The site on this target, an SRPBCC family protein from Mycobacteriaceae, posed a problem of mixed chemistry. A largely nonpolar loop lay beside a helical surface where valine and isoleucine sat among charged residues, so a binder had to cover hydrophobic groups while accommodating the charges around them. All structures and binding effects described here, however plausible, were computed rather than measured.

Target sequence: MILFERSFAYTPTLIWQVMVDPDLWSLQTNGFRPEVGCQYRITHPAIMGTRLLGTGDCTVVAADPGRLLAVEFVGAVREGDPARWTISHGLAATDGGTTVLTTHLDGVDIHDQSERVLLRIVTDSTARSLHLLNERLHTRH

Starting 75-residue minibinder: MSLDEAADEAAKEFIKELKAEGLLEDLMDEGGEDGLYAYYYIWYRRKAEKGEIDWERAEELYDEVMRRILDRINQ

Here is the predicted structure of the unmutated complex.
């Protein structure tokens, strides 16, 4: 599913440089590098009322500078199958001198209550990160 | 402050903020408890990131606060 689609008044190269800054993504705290095969872990409190344990194992599956960053997320659960999501951020330059950033999310089971809760959390966290990305682009330029 | 007192105060603060934003009824109507669990996690995470919650007690307070929120809402 498309989670966000947002235009920025900056080149794909410049957006990429800010986007891969480890401090941008509040859920990406330890060991992230924009390199295919990079593995890192996200930790958060267990979410009451869900089967989520509060850790997620992440693997970078695409890192094409100025074009695509994609991460596979595997969320630890008390029981059943883990949440297995792919989160991708694609960059495409427009003819008007802007760049469209599209955040795509794959693998969500909307029939799973725990995954619906996690979807709302990831939606908010991503929106905050995209806001911070825009702020950092303005500050650096 | 005791764990019980800290949890009660945090639960009151959370509910007060939801009511001030006009969100309580919307969250309960739209997603039932799913929306409430998600919003509470986001609210709690922001407090912790700002240093407003003691991380050493964060997991223990998190569950206790949510339990008290549910009790107050379901009365």
């Amino acid at each position: 599913m498309i989670l966000f689609e947002r235009s920025f008044a900056y080149t794909p190269t410049l957006i990429w440089q800010v986007m891969v800054d480890p401090d941008l993504w509040s859920l990406q705290t330890n060991g992230f590098r924009p390199e295919v095969g990079c593995q890192y872990r996200i930790t958060h409190p267990a979410i009451m009322g869900t089967r989520l344990l509060g850790t997620g194992d992440c693997t970078v599956v695409a890192a094409d500078p100025g074009r695509l960053l994609a991460v596979e997320f595997v969320g630890a659960v008390r029981e059943g199958d883990p949440a297995r999501w792919t989160i991708s951020h694609g960059l495409a330059a427009t003819d008007g001198g802007t760049t469209v950033l599209t955040t795509h999310l794959d693998g969500v089971d909307i029939h799973d209550q725990s995954e619906r809760v996690l979807l709302r959390i990831v939606t908010d966290s991503t929106a905050r990160s995209l806001h911070l990305l825009n702020e950092r682009l303005h500050t650096r330029h | 402050m005791s764990l019980d007192e800290a949890a009660d105060e945090a639960a009151k603060e959370f509910i007060k903020e939801l009511k001030a934003e006009g969100l309580l009824e919307d969250l309960m109507d739209e997603g039932g408890e799913d929306g409430l669990y998600a919003y509470y996690y986001i609210w709690y995470r922001r407090k912790a990131e700002k240093g407003e919650i003691d991380w050493e007690r964060a997991e223990e307070l998190y569950d206790e606060v949510m339990r008290r929120i549910l009790d107050r809402i379901n009365q």

The starting design had no reliably predicted binding mode and served as the first running best. Mutations always refer to the binder.

## Candidate 1: D34H/E49K

Both mutations removed acidic residues from binder helix 3, neither of which had assignable contacts. In silico, the variant's affinity declined relative to the running best. Its placement also remained uncertain, leaving no structural explanation, and the starting design was retained.

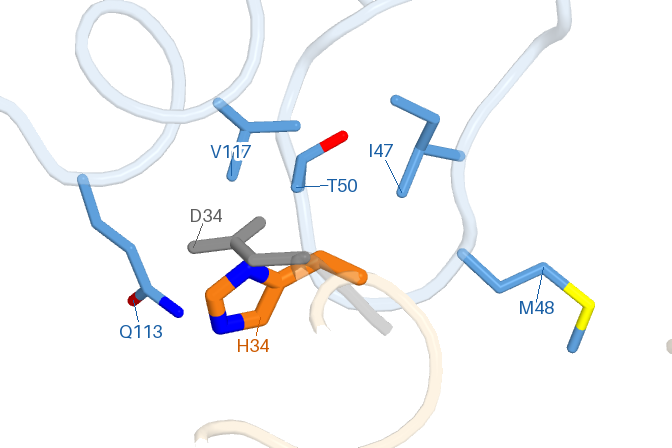
D34H near target Ile47, Met48, Gln113 and Val117, with the old binder overlaid on the new pose (old side chain gray, new orange, target residues blue). The close-ups each come from a single predicted structure, whose polar contacts are dashed; the text counts only contacts that most of the models share.

## Candidate 2: R46Q

This mutation neutralized Arg46 in helix 3, whose partners were likewise unknown. In terms of predicted binding, R46Q was a step backward and was discarded. No dependable complex emerged to show why.

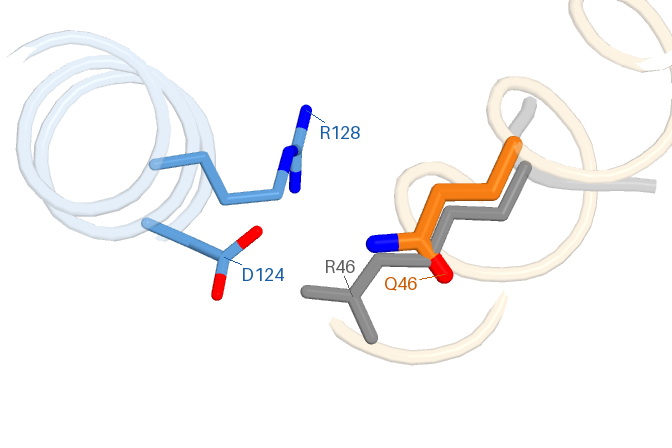
R46Q with target Asp124 and Arg128.

## Candidate 3: G35L/A48Y

Two small helix 3 residues, both without defined contacts, were enlarged. The variant was scored against the running best, and its predicted binding was judged better, so it took that place. A binding mode now emerged in which Leu35 lay against target Arg120, while Tyr48 found no consistent partner. Replacing glycine may have steadied the helix as well as adding contact surface, although the two mutations were not separated.

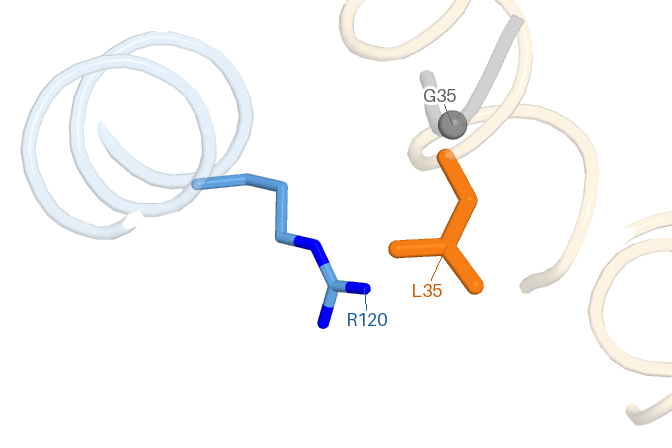
G35L with target Arg120.

## Candidate 4: I42V/E59R

Binder Ile42 had rested on target Ile121 and Asp124, while Glu59, in helix 4, only grazed target Met48. For I42V/E59R, the computed verdict was strongly unfavorable, and the pair was dropped. The binding mode became uncertain again. Either the shorter valine or the charge reversal could have been responsible.

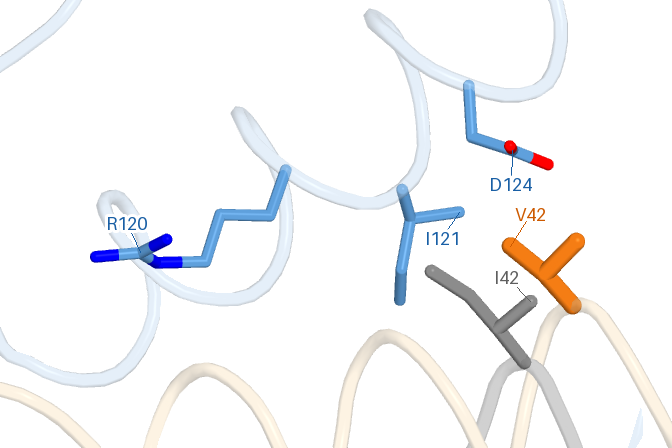
I42V with target Arg120, Ile121 and Asp124.

## Candidate 5: R46P

Binder Arg46 formed a salt bridge with target Asp124 while lying near the like-charged target Arg128. The variant's modelled affinity fell far below that of the running best, and it was rejected. It could not be placed reliably. Proline removed the charge and, lacking a backbone NH, probably also disrupted helix 3.

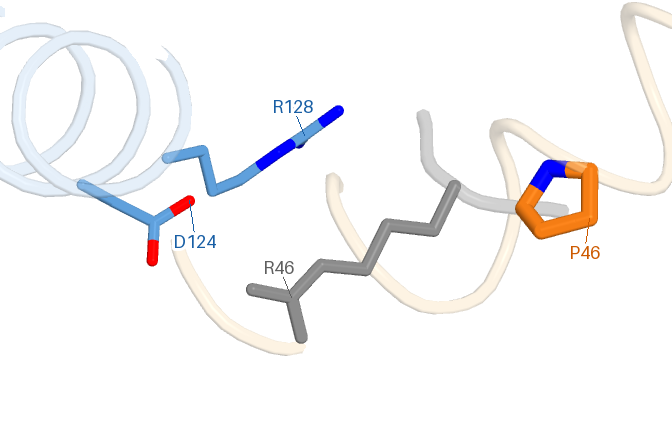
R46P, superimposed on the earlier design's pose, with target Asp124 and Arg128.

## Candidate 6: Y41L

Binder Tyr41, in helix 3, contacted both target Ile47 in the loop and target Ile121 on the helical surface. For predicted binding, Y41L was a large step backward, so tyrosine stayed. No clear binding mode survived. Leucine, though hydrophobic, presumably lacked the reach and flat face needed to span the two parts of the site.

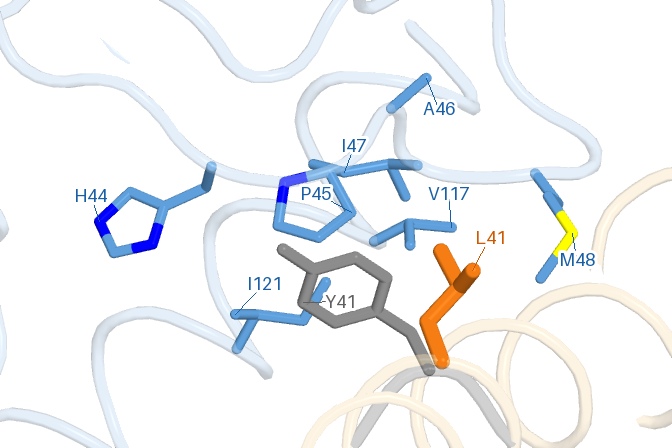
Y41L, superimposed on the earlier design's pose, with target Pro45, Ile47, Val117 and Ile121.

## Candidate 7: A38L/E59L

Binder Ala38, in helix 3, sat against target Val117 and Arg120, and Glu59 lightly touched target Met48. Scored against the running best, the double leucine variant was predicted to bind far worse and was set aside. Its position on the target was unresolved. Leucine may have been too bulky for the space alanine occupied, but E59L could also have contributed.

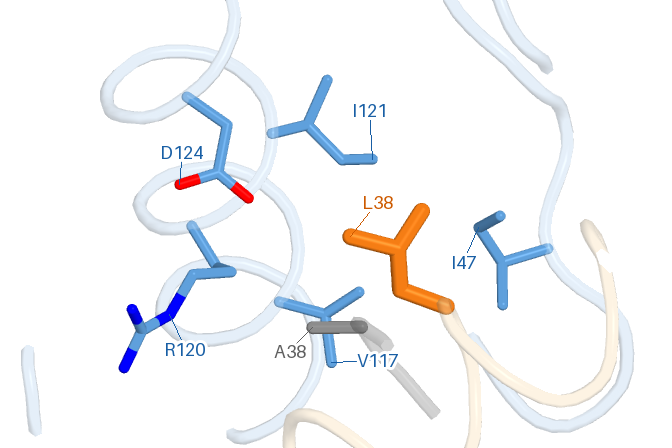
A38L with target Ile47, Val117, Arg120 and Ile121.

## Candidate 8: Y37L/Y62F

Binder Tyr37, in helix 3, contacted target Gly49 and Val117, and Tyr62, in helix 4, contacted target Met48. The computed verdict on Y37L/Y62F was strongly favorable, making it the running best. Leu37 kept the same partners, and Phe62 reached Gly49 as well as Met48.

Elsewhere, binder Glu30 paired with target Arg120, Asp34 met target Arg116, and Tyr44 met Met48. Salt bridges from binder Arg46 to target Asp124 and from Glu49 to target Arg128 were lost. Shedding the hydroxyls and some bulk plausibly allowed a closer nonpolar fit around the loop, though neither mutation was tested alone.

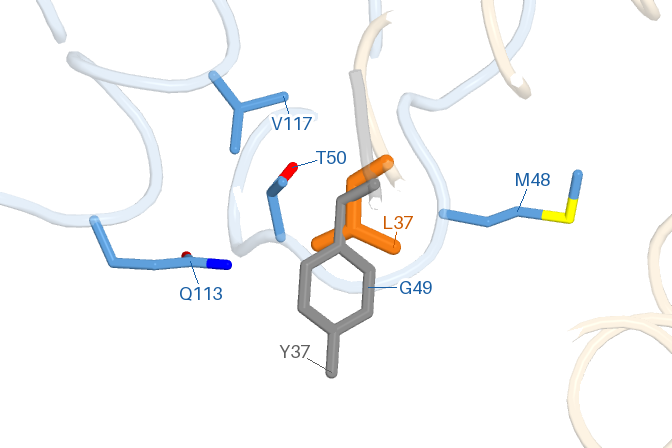
Y37L with target Met48, Gly49, Thr50 and Val117.

## Candidate 9: L35N/R57T

Binder Leu35 leaned on target Arg120, whereas Arg57, in helix 4, had no persistent partner. In silico, the variant's affinity improved over the running best, and both mutations were carried forward. Asn35 hydrogen bonded to Arg120, which Asp34 now also packed against, and Thr57 made no lasting contact.

The binder gave up the Glu30 salt bridge, a hydrogen bond from Arg45 to target Ser125, and contact between Trp55 and target Ala46. An amide may have suited the arginine's polar tip better than leucine did, although an indirect effect of R57T remained possible.

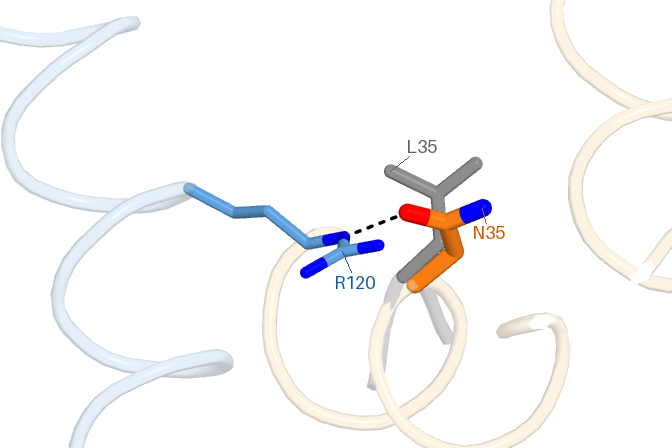
L35N with target Arg120.

## Candidate 10: G31D/R45S

Gly31, in a binder loop, brushed target Arg120, and binder Arg45, in helix 3, made marginal contact with target His44, Ile121 and Ser125. In predicted binding, G31D/R45S was neither a gain nor a loss, and the running best stood. Asp31 formed a salt bridge with Arg120, while Ser45 had no stable partner. Binder Asp34 traded contact with target Val117 for a hydrogen bond to target Gln113, and Trp55 regained target Ala46. These changes may have been individually minor or mutually offsetting.

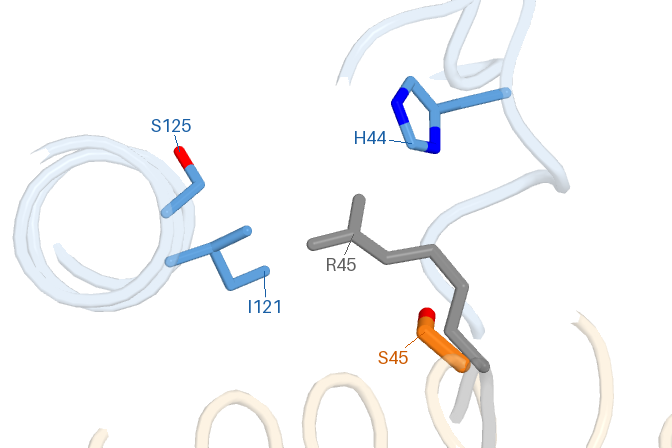
R45S with target His44, Ile121 and Ser125.

## Candidate 11: F62I

Binder Phe62 covered target Met48 and Gly49. When F62I was scored against the running best, its predicted binding was judged much worse, and phenylalanine was kept. Ile62 touched Met48 alone, and binder Asp34 lost its packing and Asn35 its hydrogen bond with target Arg120. The ring's reach across the loop apparently helped to seat distant parts of the interface too.

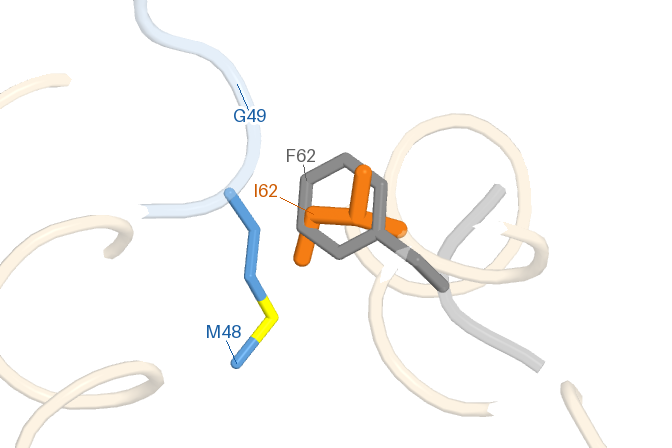
F62I with target Met48 and Gly49.

## Candidate 12: N35D/E59W

Binder Asn35 hydrogen bonded to target Arg120, and Glu59 by now lay against target Met48. The computed verdict on this pair was strongly unfavorable, and it was not adopted. Asp35 nevertheless contacted Arg120 and formed a salt bridge with it, and Trp59 still met Met48, so the contacts did not explain the loss. Crowding by tryptophan or repulsion between neighboring binder carboxylates was conceivable.

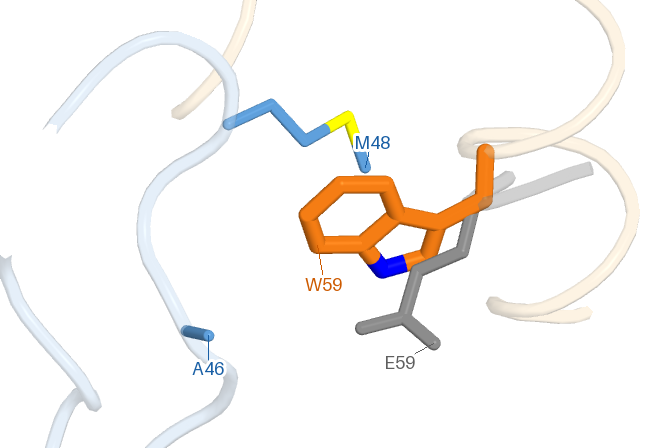
E59W with target Ala46 and Met48.

## Candidate 13: L37N/A38V

Binder Leu37 rested on target Gly49 and Val117, and Ala38 on target Arg120. The variant's modelled affinity declined steeply relative to the running best, which was retained. No trustworthy binding mode remained. Asparagine may have brought an unsatisfied amide into a nonpolar patch, and the branched valine may have crowded the interface or weakened the helix.

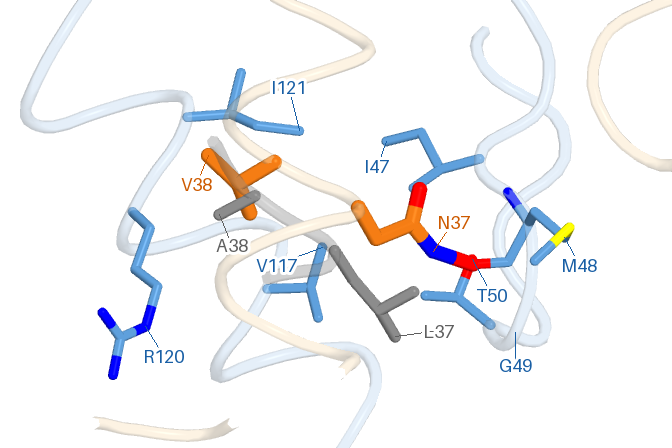
L37N/A38V with target Ile47, Gly49, Val117 and Arg120.

## Candidate 14: Y41V

In addition to contacting target Ile47 and Ile121, binder Tyr41 now hydrogen bonded to the backbone of target Pro45. In terms of predicted binding, Y41V was a major setback and was abandoned. Val41 still touched both isoleucines, but the hydrogen bond was gone, and binder Asp34 no longer packed against target Arg120. Binder Arg45 gained packing and a hydrogen bond with target His44, without compensating. As with leucine, a smaller aliphatic group seemed unable to replace the ring and its hydroxyl.

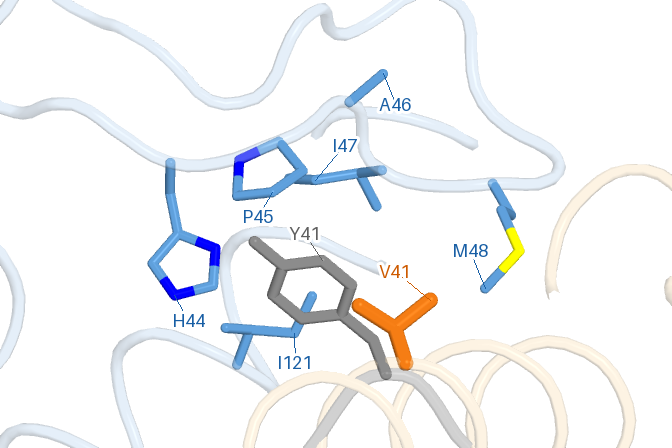
Y41V with target Pro45, Ile47 and Ile121.

## Candidate 15: G31E

Binder Gly31 made only glancing contact with target Arg120. Scored against the running best, G31E was judged about equivalent in predicted binding, and glycine was kept. Glu31 formed a salt bridge with Arg120, while binder Asp34 lost contact with target Val117, echoing the G31D/R45S result. An ion pair from this loop probably gained little over the hydration it displaced.

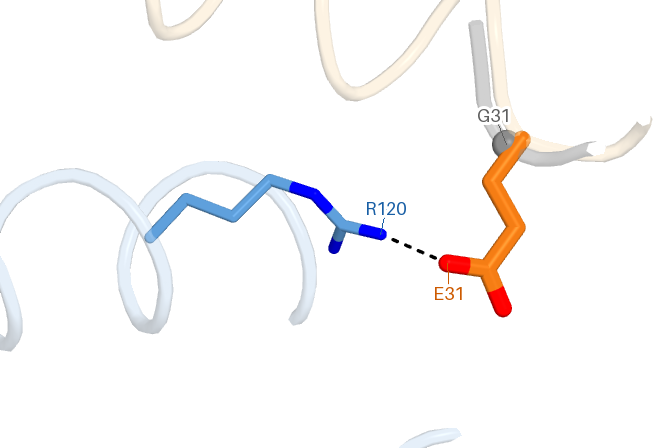
G31E with target Arg120.

## Candidate 16: R45E/E59R

Two charges were reversed: at binder Arg45, which skimmed target His44, Ile121 and Ser125, and at Glu59, which contacted target Met48. The computed verdict was strongly unfavorable, and both mutations were discarded. The complex could not be modelled with confidence. E59R was shared with an earlier large decline and was therefore suspect, but it was never isolated.

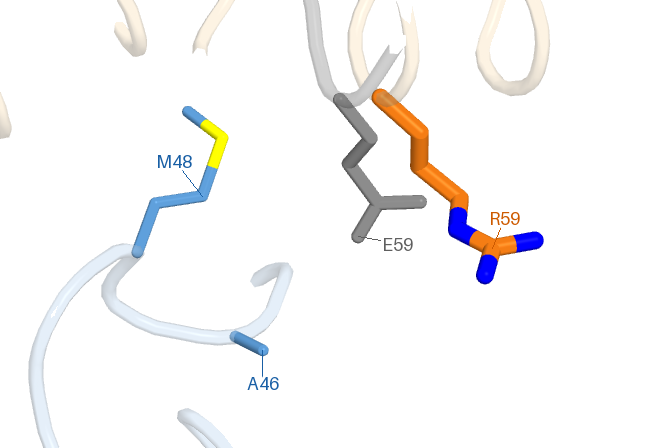
E59R, superimposed on the earlier design's pose, with target Ala46 and Met48.

## Candidate 17: N35L/Y41F

These mutations removed the groups through which binder Asn35 hydrogen bonded to target Arg120 and Tyr41 to the backbone of target Pro45. In silico, the variant's affinity declined, leaving the running best unchanged. Leu35 lay against Arg120, and Phe41 contacted target His44, Ile47 and Ile121.

Binder Glu30 and Arg45 recovered their bonds to target Arg120 and Ser125, respectively, but Arg45 approached the like-charged target Arg128, and Asp34 lost its packing on Arg120. The drop was smaller than with leucine or valine at position 41, suggesting that the ring preserved part of tyrosine's role. The costs of the missing hydrogen bonds could not be separated.

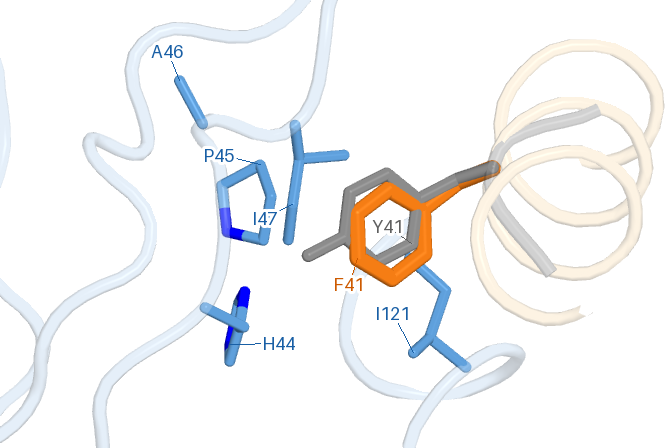
Y41F with target His44, Pro45, Ile47 and Ile121.

## Candidate 18: W55E

Binder Trp55, in helix 4, lay against target Pro45. For predicted binding, W55E was an improvement and became the running best. Glu55 kept the proline contact and added a hydrogen bond to the backbone of target Ala46. Binder Tyr41 and Tyr44 also closed onto Pro45, and Arg45 onto target His44. Replacing the bulky indole with a flexible hydrogen bond acceptor probably let the loop settle closer.

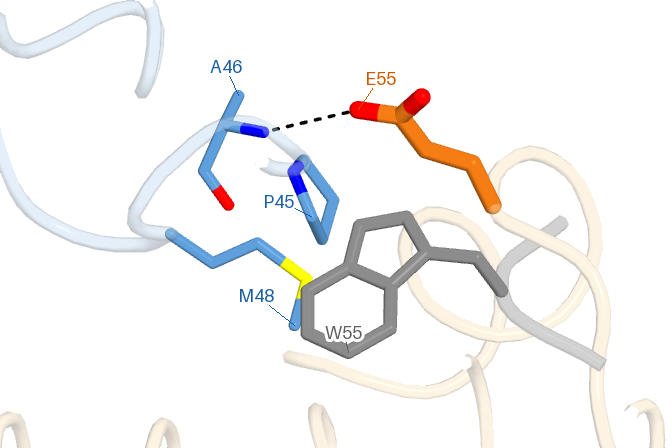
W55E with target Pro45, Ala46 and Met48.

## Candidate 19: D4E/E33G

Neither binder Asp4, in helix 1, nor Glu33, in helix 3, contacted the target consistently. Against the running best, the variant's predicted binding was judged far worse, and it was rejected. It had no well-defined binding mode, a result that direct contacts could not explain. Glycine may have destabilized helix 3 just ahead of its binding residues, though D4E was not excluded.

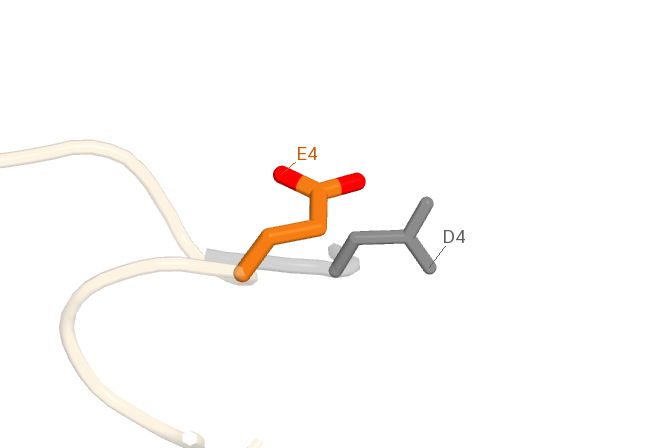
Close-up of D4E, with no target residue near enough to be drawn.

## The best design and the target's requirements

The best design overall was candidate 18, which differed from the start by G35N/Y37L/A48Y/W55E/R57T/Y62F. It had a confidently modelled interface and was predicted to bind far better than the starting design.

Final sequence: MSLDEAADEAAKEFIKELKAEGLLEDLMDEGGEDNLLAYYYIWYRRKYEKGEIDEETAEELFDEVMRRILDRINQ

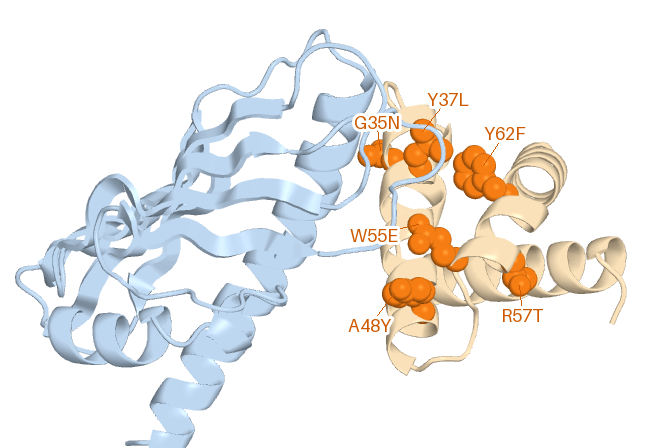
The final complex, with the target pale blue, the binder pale orange and side chains that differ from the start as orange spheres.

The predictions favored a hydrophobic center built from binder helices 3 and 4. The clearest preferences were for aromatic residues: Tyr41, spanning target Ile47 and Ile121 while hydrogen bonding to the Pro45 backbone, and Phe62, covering target Met48 and Gly49. Around them, Leu37 met target Gly49 and Val117, Ile42 met Ile121 and Asp124, and the small Ala38 fitted against Arg120, although the evidence for these came from paired mutations. Binder Tyr44, Arg45, Tyr48, Ala58 and Glu59 completed the contact with the target loop.

At the margins, the predictions favored specifically placed polar groups. Glutamate at binder position 55 engaged the backbone of target Ala46, the neutral amide of Asn35 bonded to target Arg120, and Asp34 formed salt bridges with target Arg116 and Arg120. An extra salt bridge from position 31 brought no predicted benefit.

The predictions disfavored smaller aliphatic residues at binder positions 41 and 62, and proline at position 46 in helix 3. Variants that enlarged Ala38, replaced Glu59 or placed glycine at position 33 also fared much worse in the calculations, but each carried a second mutation, so those cautions remained provisional.